The target is single-stranded DNA-binding protein from Pseudomonadota.

Target sequence: MLKVSIIDGHHQPQSRNTQKGVRYFQNAYVDLGGAYPQHIELPIKAPSEAHPIGDYNVSISSFQVGRYKNLELNPFELSLDPASKAKAQ

Starting binder: SNLSPRVRALIRELRGLIRQLRAALRAAPNPNQRDLAEQFVIVMNILRVAQEILDDLGLPADERRTEEFMRENFPGDEEQWIRAVLASQ

The predicted pose of the binder on its target:
């Protein structure tokens, strides 16, 4: 299971103007055991889709060796599930 | 070609990331969870750079012109990643 973090102060939705309109994304971070986390960008369809601050679990079965074509399909389809440590139902 | 300095830098970064992915896959033919997380980070950065290239190029609606541009500027693996991002739009 892979952990992706949305970090306070670095979590606000971002945008870019493009030829096809405004594109939105959110900065996120992955700890690989080094001195600092690694940065990634999560594409989102609107600012309201930005994930709250916290840690999320990502299913990485779609990124198996020799299966990078699945990653071609849609990064918007990544499944980010909140780490359910403190969440009450 | 007549690509901007920014786009040229992005293409160089994309090539480096693809090389990095190949090395990571070769180094871990039976990847553990940390190896998969590293591969995930590299792939997400490939997709980010590919998207930034598309954002900055402002590719025309003319499909034929887009195809010619891709063949001329992205021979090999870079084209595959750019097409994956373009198809996800």

All structures and binding outcomes here are predictions from a modelled interface, not measurements.

## Design 1

Changing binder Leu36 to Tyr and Ala37 to Ile is predicted to be strongly deleterious. In helix 2, Leu36 rests against target Ile60, while Ala37 grazes target Leu2 and Leu32. The larger side chains may crowd this patch, but the variant cannot be placed reliably, and neither substitution can be singled out.

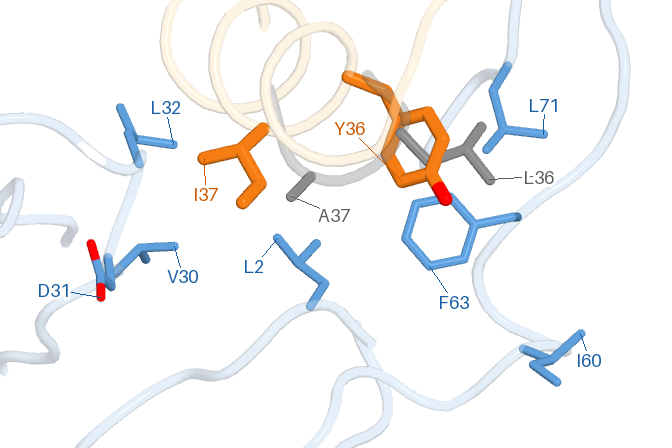
Leu36 to Tyr and Ala37 to Ile, with old side chains gray, new ones orange, and target residues, including Leu2, Leu32 and Ile60, blue. Here and below, any dashes link polar atoms that lie close in one sampled model; the text goes by what most predictions agree on, which may be fewer bonds.

## Design 2

Ile82 to Ala, in helix 3 of the starting binder, is computed to be unfavorable. Neither side chain touches the target consistently, so direct contacts do not explain this. The binder shifts, gaining contacts with target Asn74 and Phe76 but losing the packing of its Gln80 against target Tyr68.

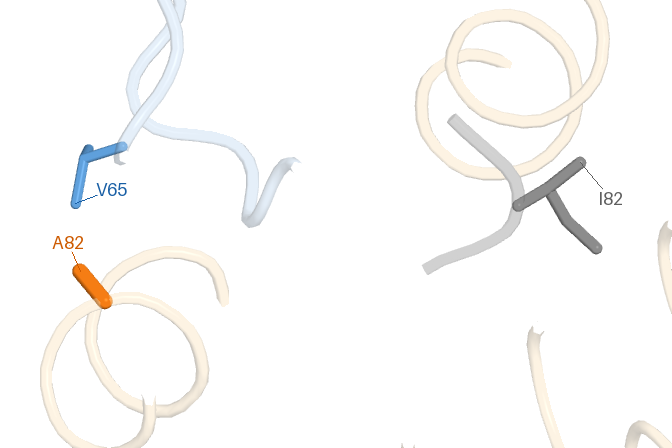
Ile82 to Ala near target Val65, with the old binder superimposed on the new pose.

## Design 3

With Gln51 to Arg, Glu52 to Tyr and Glu78 to Gln, predicted affinity increases, giving a new running best. The binder repositions, and residue 51 in helix 2 trades target Arg23 for Pro43. Where Glu52 sat beside another acid, target Glu41, Tyr52 hydrogen-bonds to it and leans on target Arg16. In helix 3, Gln78 adds a hydrogen bond to the target's Leu73 backbone. Less repulsion and new hydrogen bonds plausibly help, though the three substitutions share the credit.

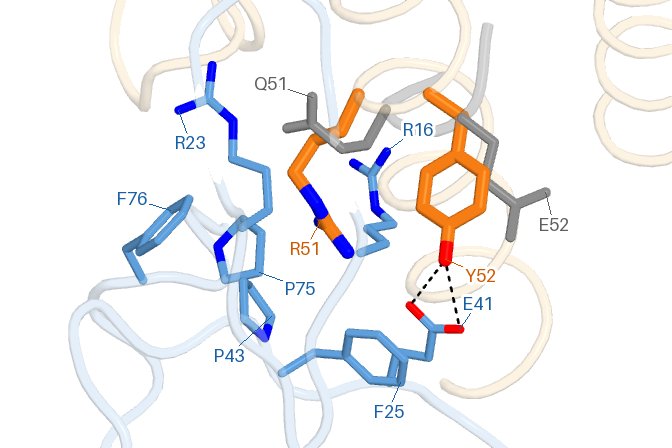
Gln51 to Arg and Glu52 to Tyr among target Arg16, Arg23, Glu41 and Pro43.

## Design 4

Gln33 to Arg with Glu67 to Arg is predicted to be neutral and is not kept. Arg67 in helix 3 turns a like-charge contact with target Glu72 into a salt bridge. Arg33 in helix 2 touches target Met1 but loses glutamine's hydrogen bond to that backbone. The effects may cancel, or both be small.

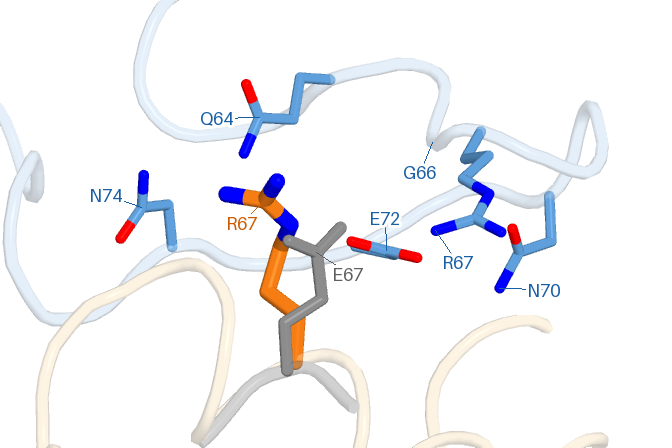
Glu67 to Arg near target Arg67, Glu72 and Asn74.

## Design 5

Ile82 to Val leaves predicted affinity essentially unchanged, so isoleucine stays. Valine is one carbon smaller but meets the same target residues, Phe63, Leu71 and Glu72, suggesting that the extra carbon adds little in this pose.

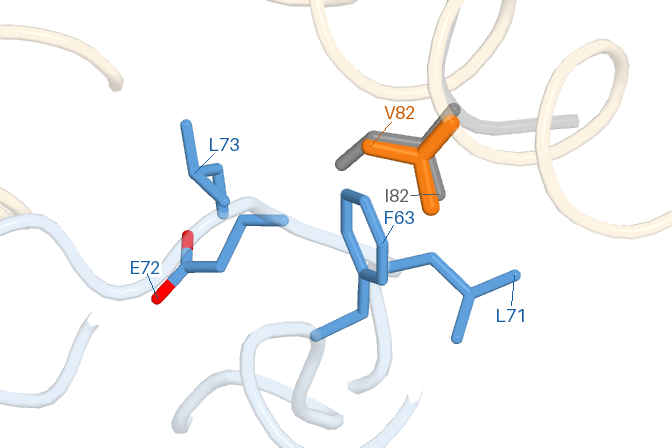
Ile82 to Val beside target Phe63, Leu71 and Glu72.

## Design 6

The Ala37 to His variant is expected to be a much weaker binder. Alanine only brushes target Leu2, Val30 and Leu32, and with histidine no dependable complex emerges. The larger, polar ring may fit poorly in this particular binder, but there are no contacts to confirm that.

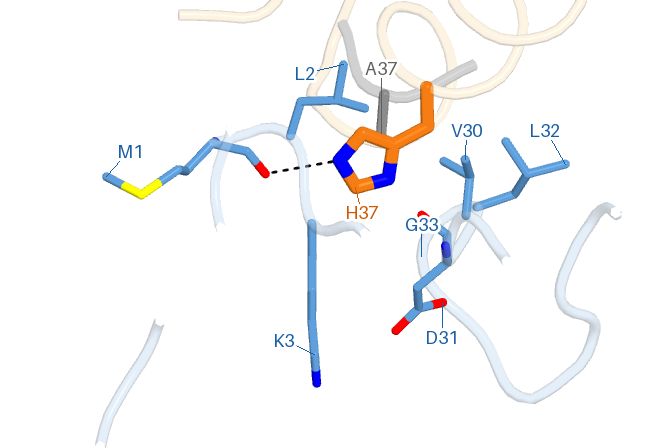
Ala37 to His near target Leu2, Val30 and Leu32.

## Design 7

Together, Val43 to Met and Glu68 to Gly are computed to be neutral and are dropped. Val43 in helix 2 scarcely reaches target Leu73, whereas methionine lies against both it and target Glu72. Binder residue 68 has no lasting contact either way. The pose changes and binder Glu63 leaves target Asn74, perhaps offsetting the added packing.

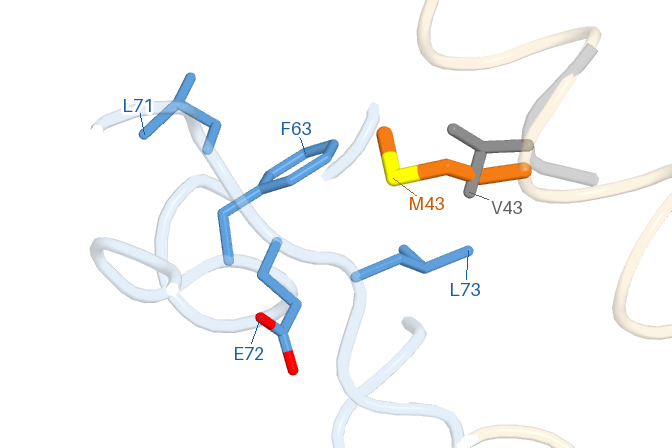
Val43 to Met beside target Glu72 and Leu73.

## Design 8

Arg71 to His with Ile82 to Ala is predicted to be beneficial, and both enter the running best. His71 in helix 3 preserves the contact with target Tyr68. Ala82 keeps target Phe63 and Leu71 but releases Glu72, while binder Gln78 and Leu86 gain packing against target Leu73 and Phe63, respectively. Smaller side chains may let the helix settle better. Alanine's computed penalty in design 2 arose in another pose and sequence, so either that context or His71 could account for the difference.

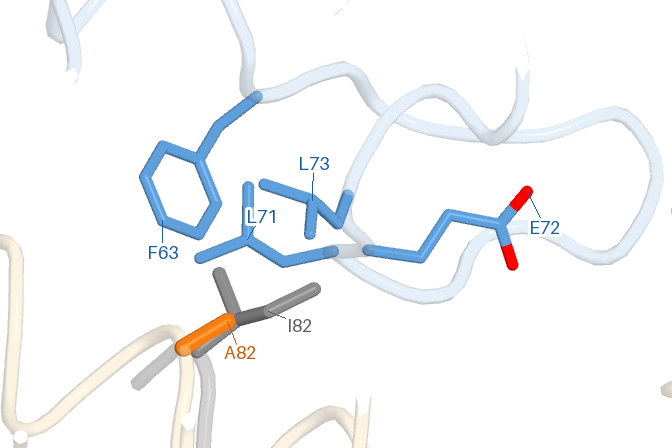
Ile82 to Ala beside target Phe63, Leu71, Glu72 and Leu73.

## Design 9

Predicted affinity decreases with Leu57 to Phe, Leu59 to Met and Arg83 to Ile. In the binder's loop, residue 57 still only skims target Gln19, and residue 59 loses its faint touch on target Lys20. Ile83 in helix 3 engages target Leu71 more fully, but the binder moves, and its Glu63 and Glu67 leave target Phe76 and Glu72. Those losses may outweigh the local gain.

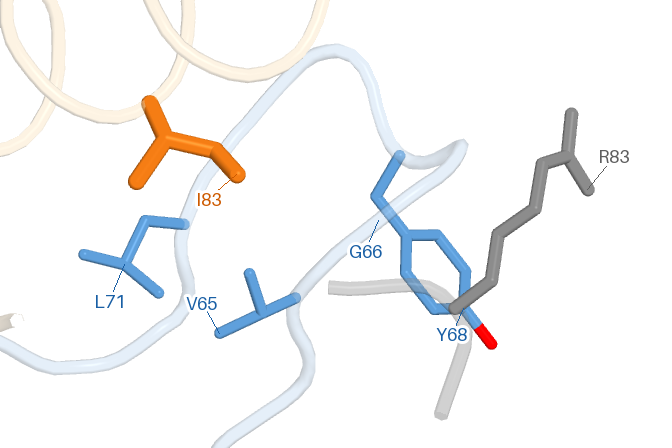
Arg83 to Ile near target Tyr68 and Leu71, with the old binder superimposed on the new pose.

## Design 10

Gln33 to Leu, Glu67 to Leu and Glu68 to Gln are expected to reduce affinity sharply. Three polar links disappear: from Gln33 to the target's Met1 backbone, from Glu67 to the target's Arg67 backbone, and from Glu68 to that arginine's charge. Leu33 instead occupies target Ile40 and Leu78, while binder Phe40 loses target Val4, Val30 and Ile40. Displacing this hydrophobic anchor is probably costly.

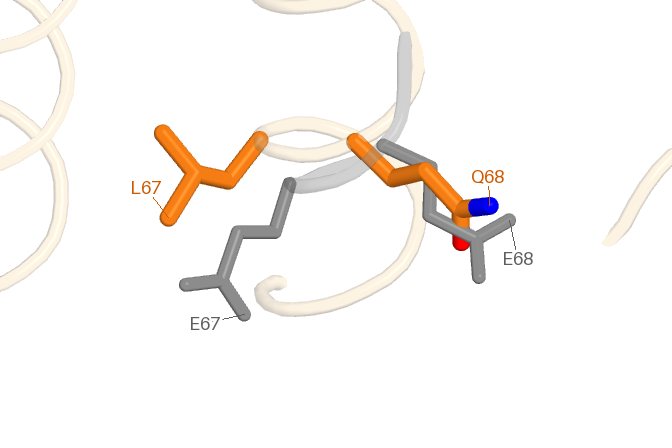
Glu67 to Leu and Glu68 to Gln, with the old binder superimposed on the new pose and no target residue near enough to draw.

## Design 11

Asp62 to Tyr is computed to be highly unfavorable. This helix 3 aspartate makes only glancing contact with target Phe76, yet the variant has no convincing bound arrangement. Lost charge or added bulk could matter, but the contacts leave the cause open.

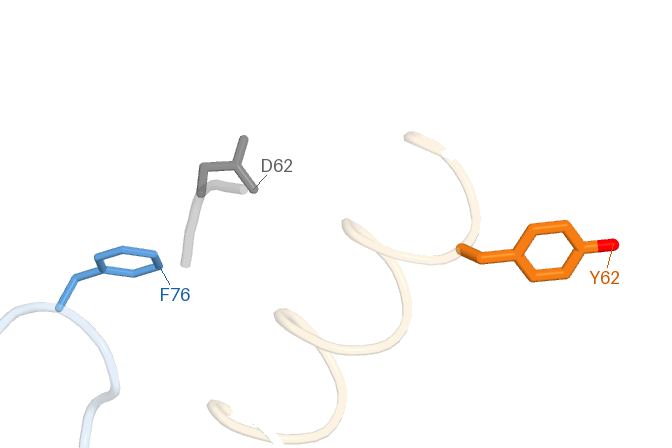
Asp62 to Tyr near target Phe76, with the variant superimposed on the earlier pose.

## Design 12

Tyr52 to Asp plus Leu86 to Phe gives what is expected to be a far weaker binder. Asp52 forms salt bridges with target Arg16 and Arg23, but gives up tyrosine's packing and its hydrogen bond to target Glu41. In helix 3, Leu86 spans target Ile60, Phe63 and Leu71, of which phenylalanine retains only Phe63. Binder Arg51 also moves from target Pro43 toward the like-charged Arg23. The salt bridges apparently cannot compensate.

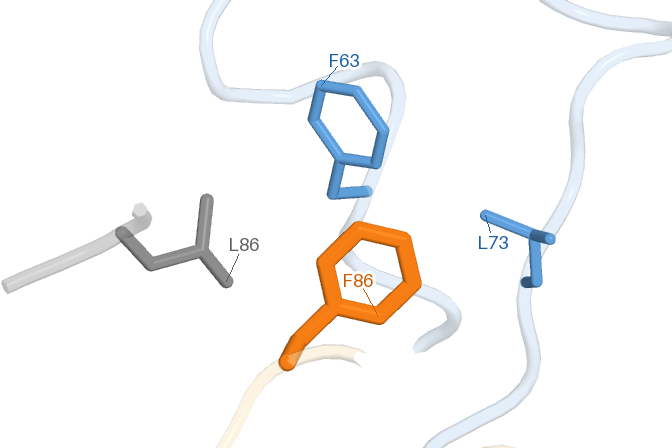
Leu86 to Phe near target Phe63 and Leu73, with the old binder superimposed on the new pose.

## Design 13

Glu38 to Asn and Glu68 to Ala make no clear difference to predicted affinity and are not retained. Residue 38 in helix 2 contacts target Leu32 either way. Ala68 exchanges a salt bridge with target Arg67 for packing against target Tyr68, so that bridge seems replaceable.

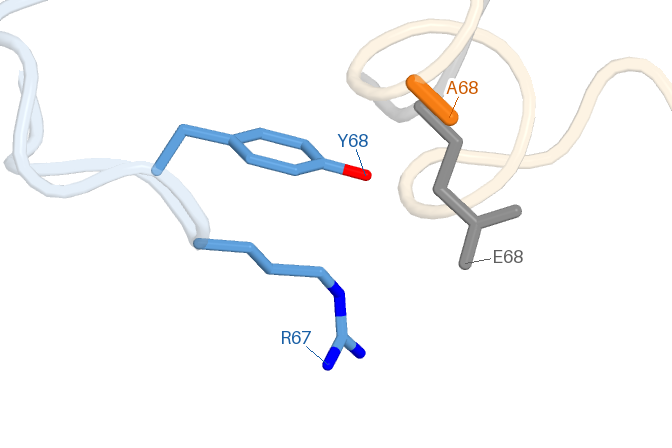
Glu68 to Ala beside target Arg67 and Tyr68.

## Design 14

Ala37 to His with Glu79 to Asp is predicted to be neutral, and the running best stands. Histidine now fits against target Leu2 and Val30 and hydrogen-bonds to the target backbone at Met1 and Lys3. Asp79 in helix 3 keeps the hydrogen bond to the target's Leu71 backbone but loses packing against target Asn70 and Leu71. Given design 6, tolerance for histidine appears to depend on the rest of the binder.

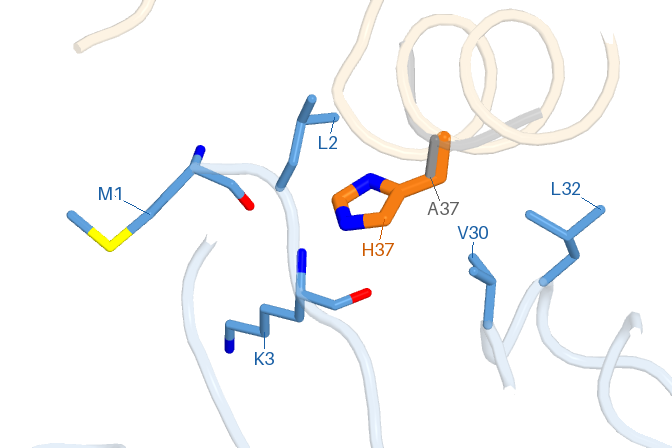
Ala37 to His among target Met1, Leu2, Lys3 and Val30.

## Design 15

Predicted affinity decreases steeply with Asn45 to Ser and Glu67 to Asp. Asn45 in helix 2 hardly contacts target His39, whereas Glu67 lies against target Arg67 and Glu72 and hydrogen-bonds to the arginine's backbone. Aspartate may be too short for this, but without a trustworthy pose, serine cannot be excluded as the cause.

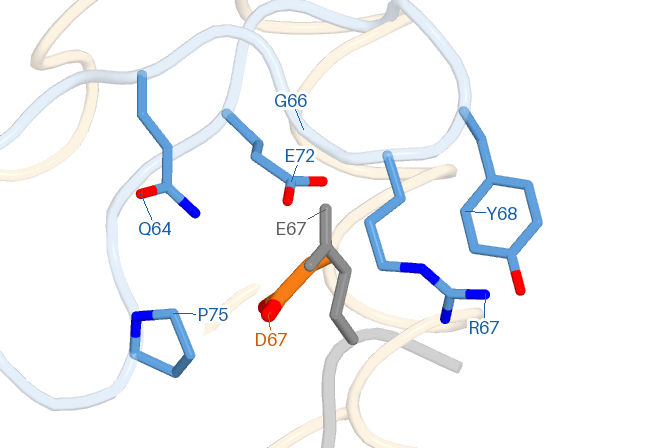
Glu67 to Asp near target Arg67 and Glu72, with the variant superimposed on the earlier pose.

## Design 16

Asp55 to Ser, Trp81 to Lys and Gln89 to Leu are computed to be very unfavorable. Ser55 in helix 2 still touches target Thr18 but forfeits salt bridges to target Arg16 and Arg23. Trp81 in helix 3 covers target Leu2, Phe63 and Leu73, a nonpolar patch that lysine abandons. Terminal Leu89 keeps target Ile60 and adds Phe63, seemingly too little in return.

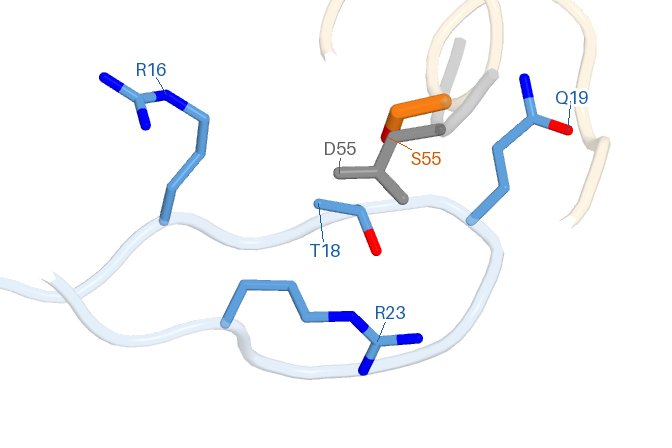
Asp55 to Ser beside target Arg16, Thr18 and Arg23.

## Design 17

Combining Gln33 to His, Ala37 to Phe and Asp55 to Tyr is expected to reduce affinity greatly. No well-defined complex results, so the reasons are tentative. His33 may lose the hydrogen bond to the target's Met1 backbone, Phe37 may crowd target Leu2, Val30 and Leu32, and uncharged Tyr55 cannot form salt bridges to the target's arginines.

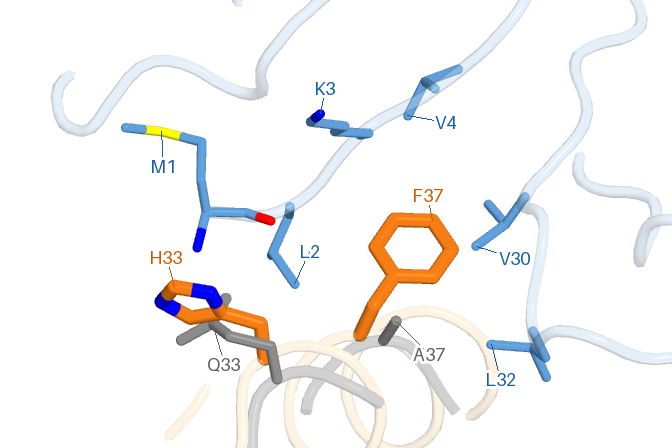
Gln33 to His and Ala37 to Phe near target Met1, Leu2 and Val30, with the variant superimposed on the earlier pose.

## Design 18

Pro75 to Gly is expected to enhance affinity and joins the running best. Proline in helix 3 has no persistent target contact, and glycine merely grazes target Asn70, so the effect is probably indirect, perhaps through a freer backbone. Binder Phe40 gains target Leu78, binder Asp55 packs against target Arg23, and the binder's Leu54 backbone hydrogen-bonds to target Lys20. A like-charge pairing of binder Glu67 with target Glu72 disappears, as does some packing against target Pro75 and Phe76.

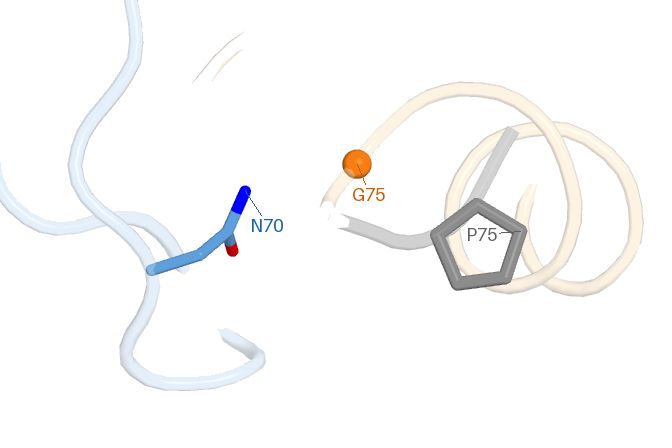
Pro75 to Gly near target Asn70.

## Design 19

Reverting Arg51 to Gln, Gln78 to Glu and Ala82 to Ile is predicted to be severely deleterious. Residue 51 swaps target Pro43 for Arg23 and loses its hydrogen bond to the target's Pro75 backbone. Residue 78 lets go of target Glu72 and Leu73, and residue 82 of target Phe63 and Leu71. The shifted binder also loses salt bridges to target Lys20 and Arg67, suggesting that this set of residues helps hold the pose.

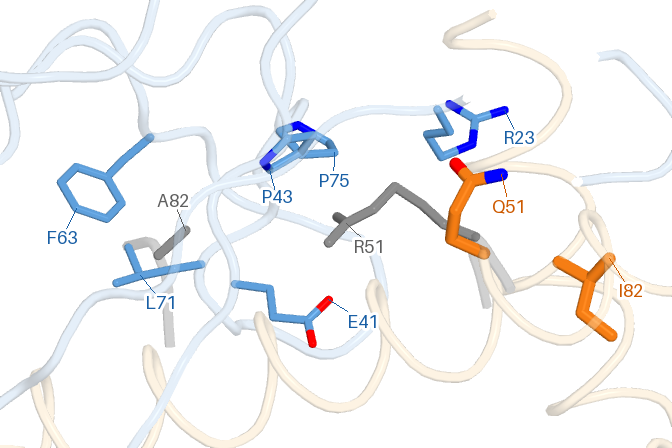
Arg51 to Gln and Ala82 to Ile with target Arg23, Pro43, Phe63 and Leu71.

## What the predictions favor

The overall best is design 18, expected to be a much stronger binder than the start. It carries Gln51 to Arg, Glu52 to Tyr, Arg71 to His, Pro75 to Gly, Glu78 to Gln and Ile82 to Ala.

Final binder: SNLSPRVRALIRELRGLIRQLRAALRAAPNPNQRDLAEQFVIVMNILRVARYILDDLGLPADERRTEEFMHENFGGDQEQWARAVLASQ

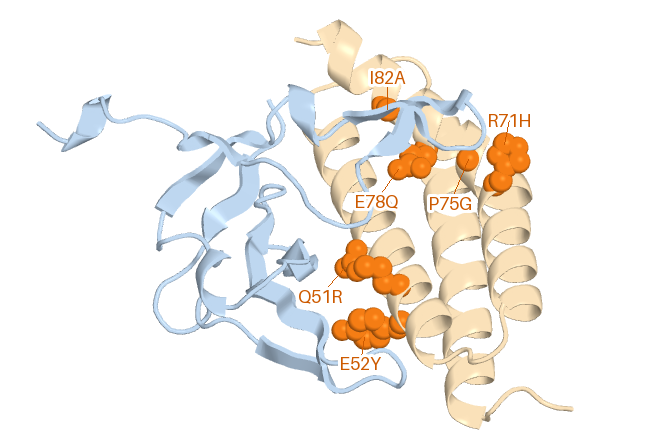
The final complex, with the target pale blue, the binder pale orange, and side chains that differ from the start as orange spheres.

The predictions favor a hydrophobic face built from two helices. In helix 2, binder Phe40, Val41 and Met44 cover the target surface around Val30, Ile40 and Leu78. In helix 3, aromatic Trp81, small Ala82 and aliphatic Val85 and Leu86 surround target Phe63.

At the rim, they favor well-matched polar groups: an acid at binder position 55 for target Arg16 and Arg23, tyrosine at 52 for target Glu41, and glutamate at 67 for target Arg67. Binder Arg51 and Gln78 supply hydrogen bonds to the target backbone. Glycine at binder position 75 is the only substitution with a predicted benefit in isolation.

They disfavor tyrosine at binder position 62 and, on the evidence of combined substitutions, losing Asp55 or Trp81, displacing Phe40, or placing leucine or aspartate at 67. Bulk at 37 is risky, although histidine is tolerated in one setting. A new salt bridge does not ensure higher predicted affinity when existing packing or hydrogen bonds are lost alongside it.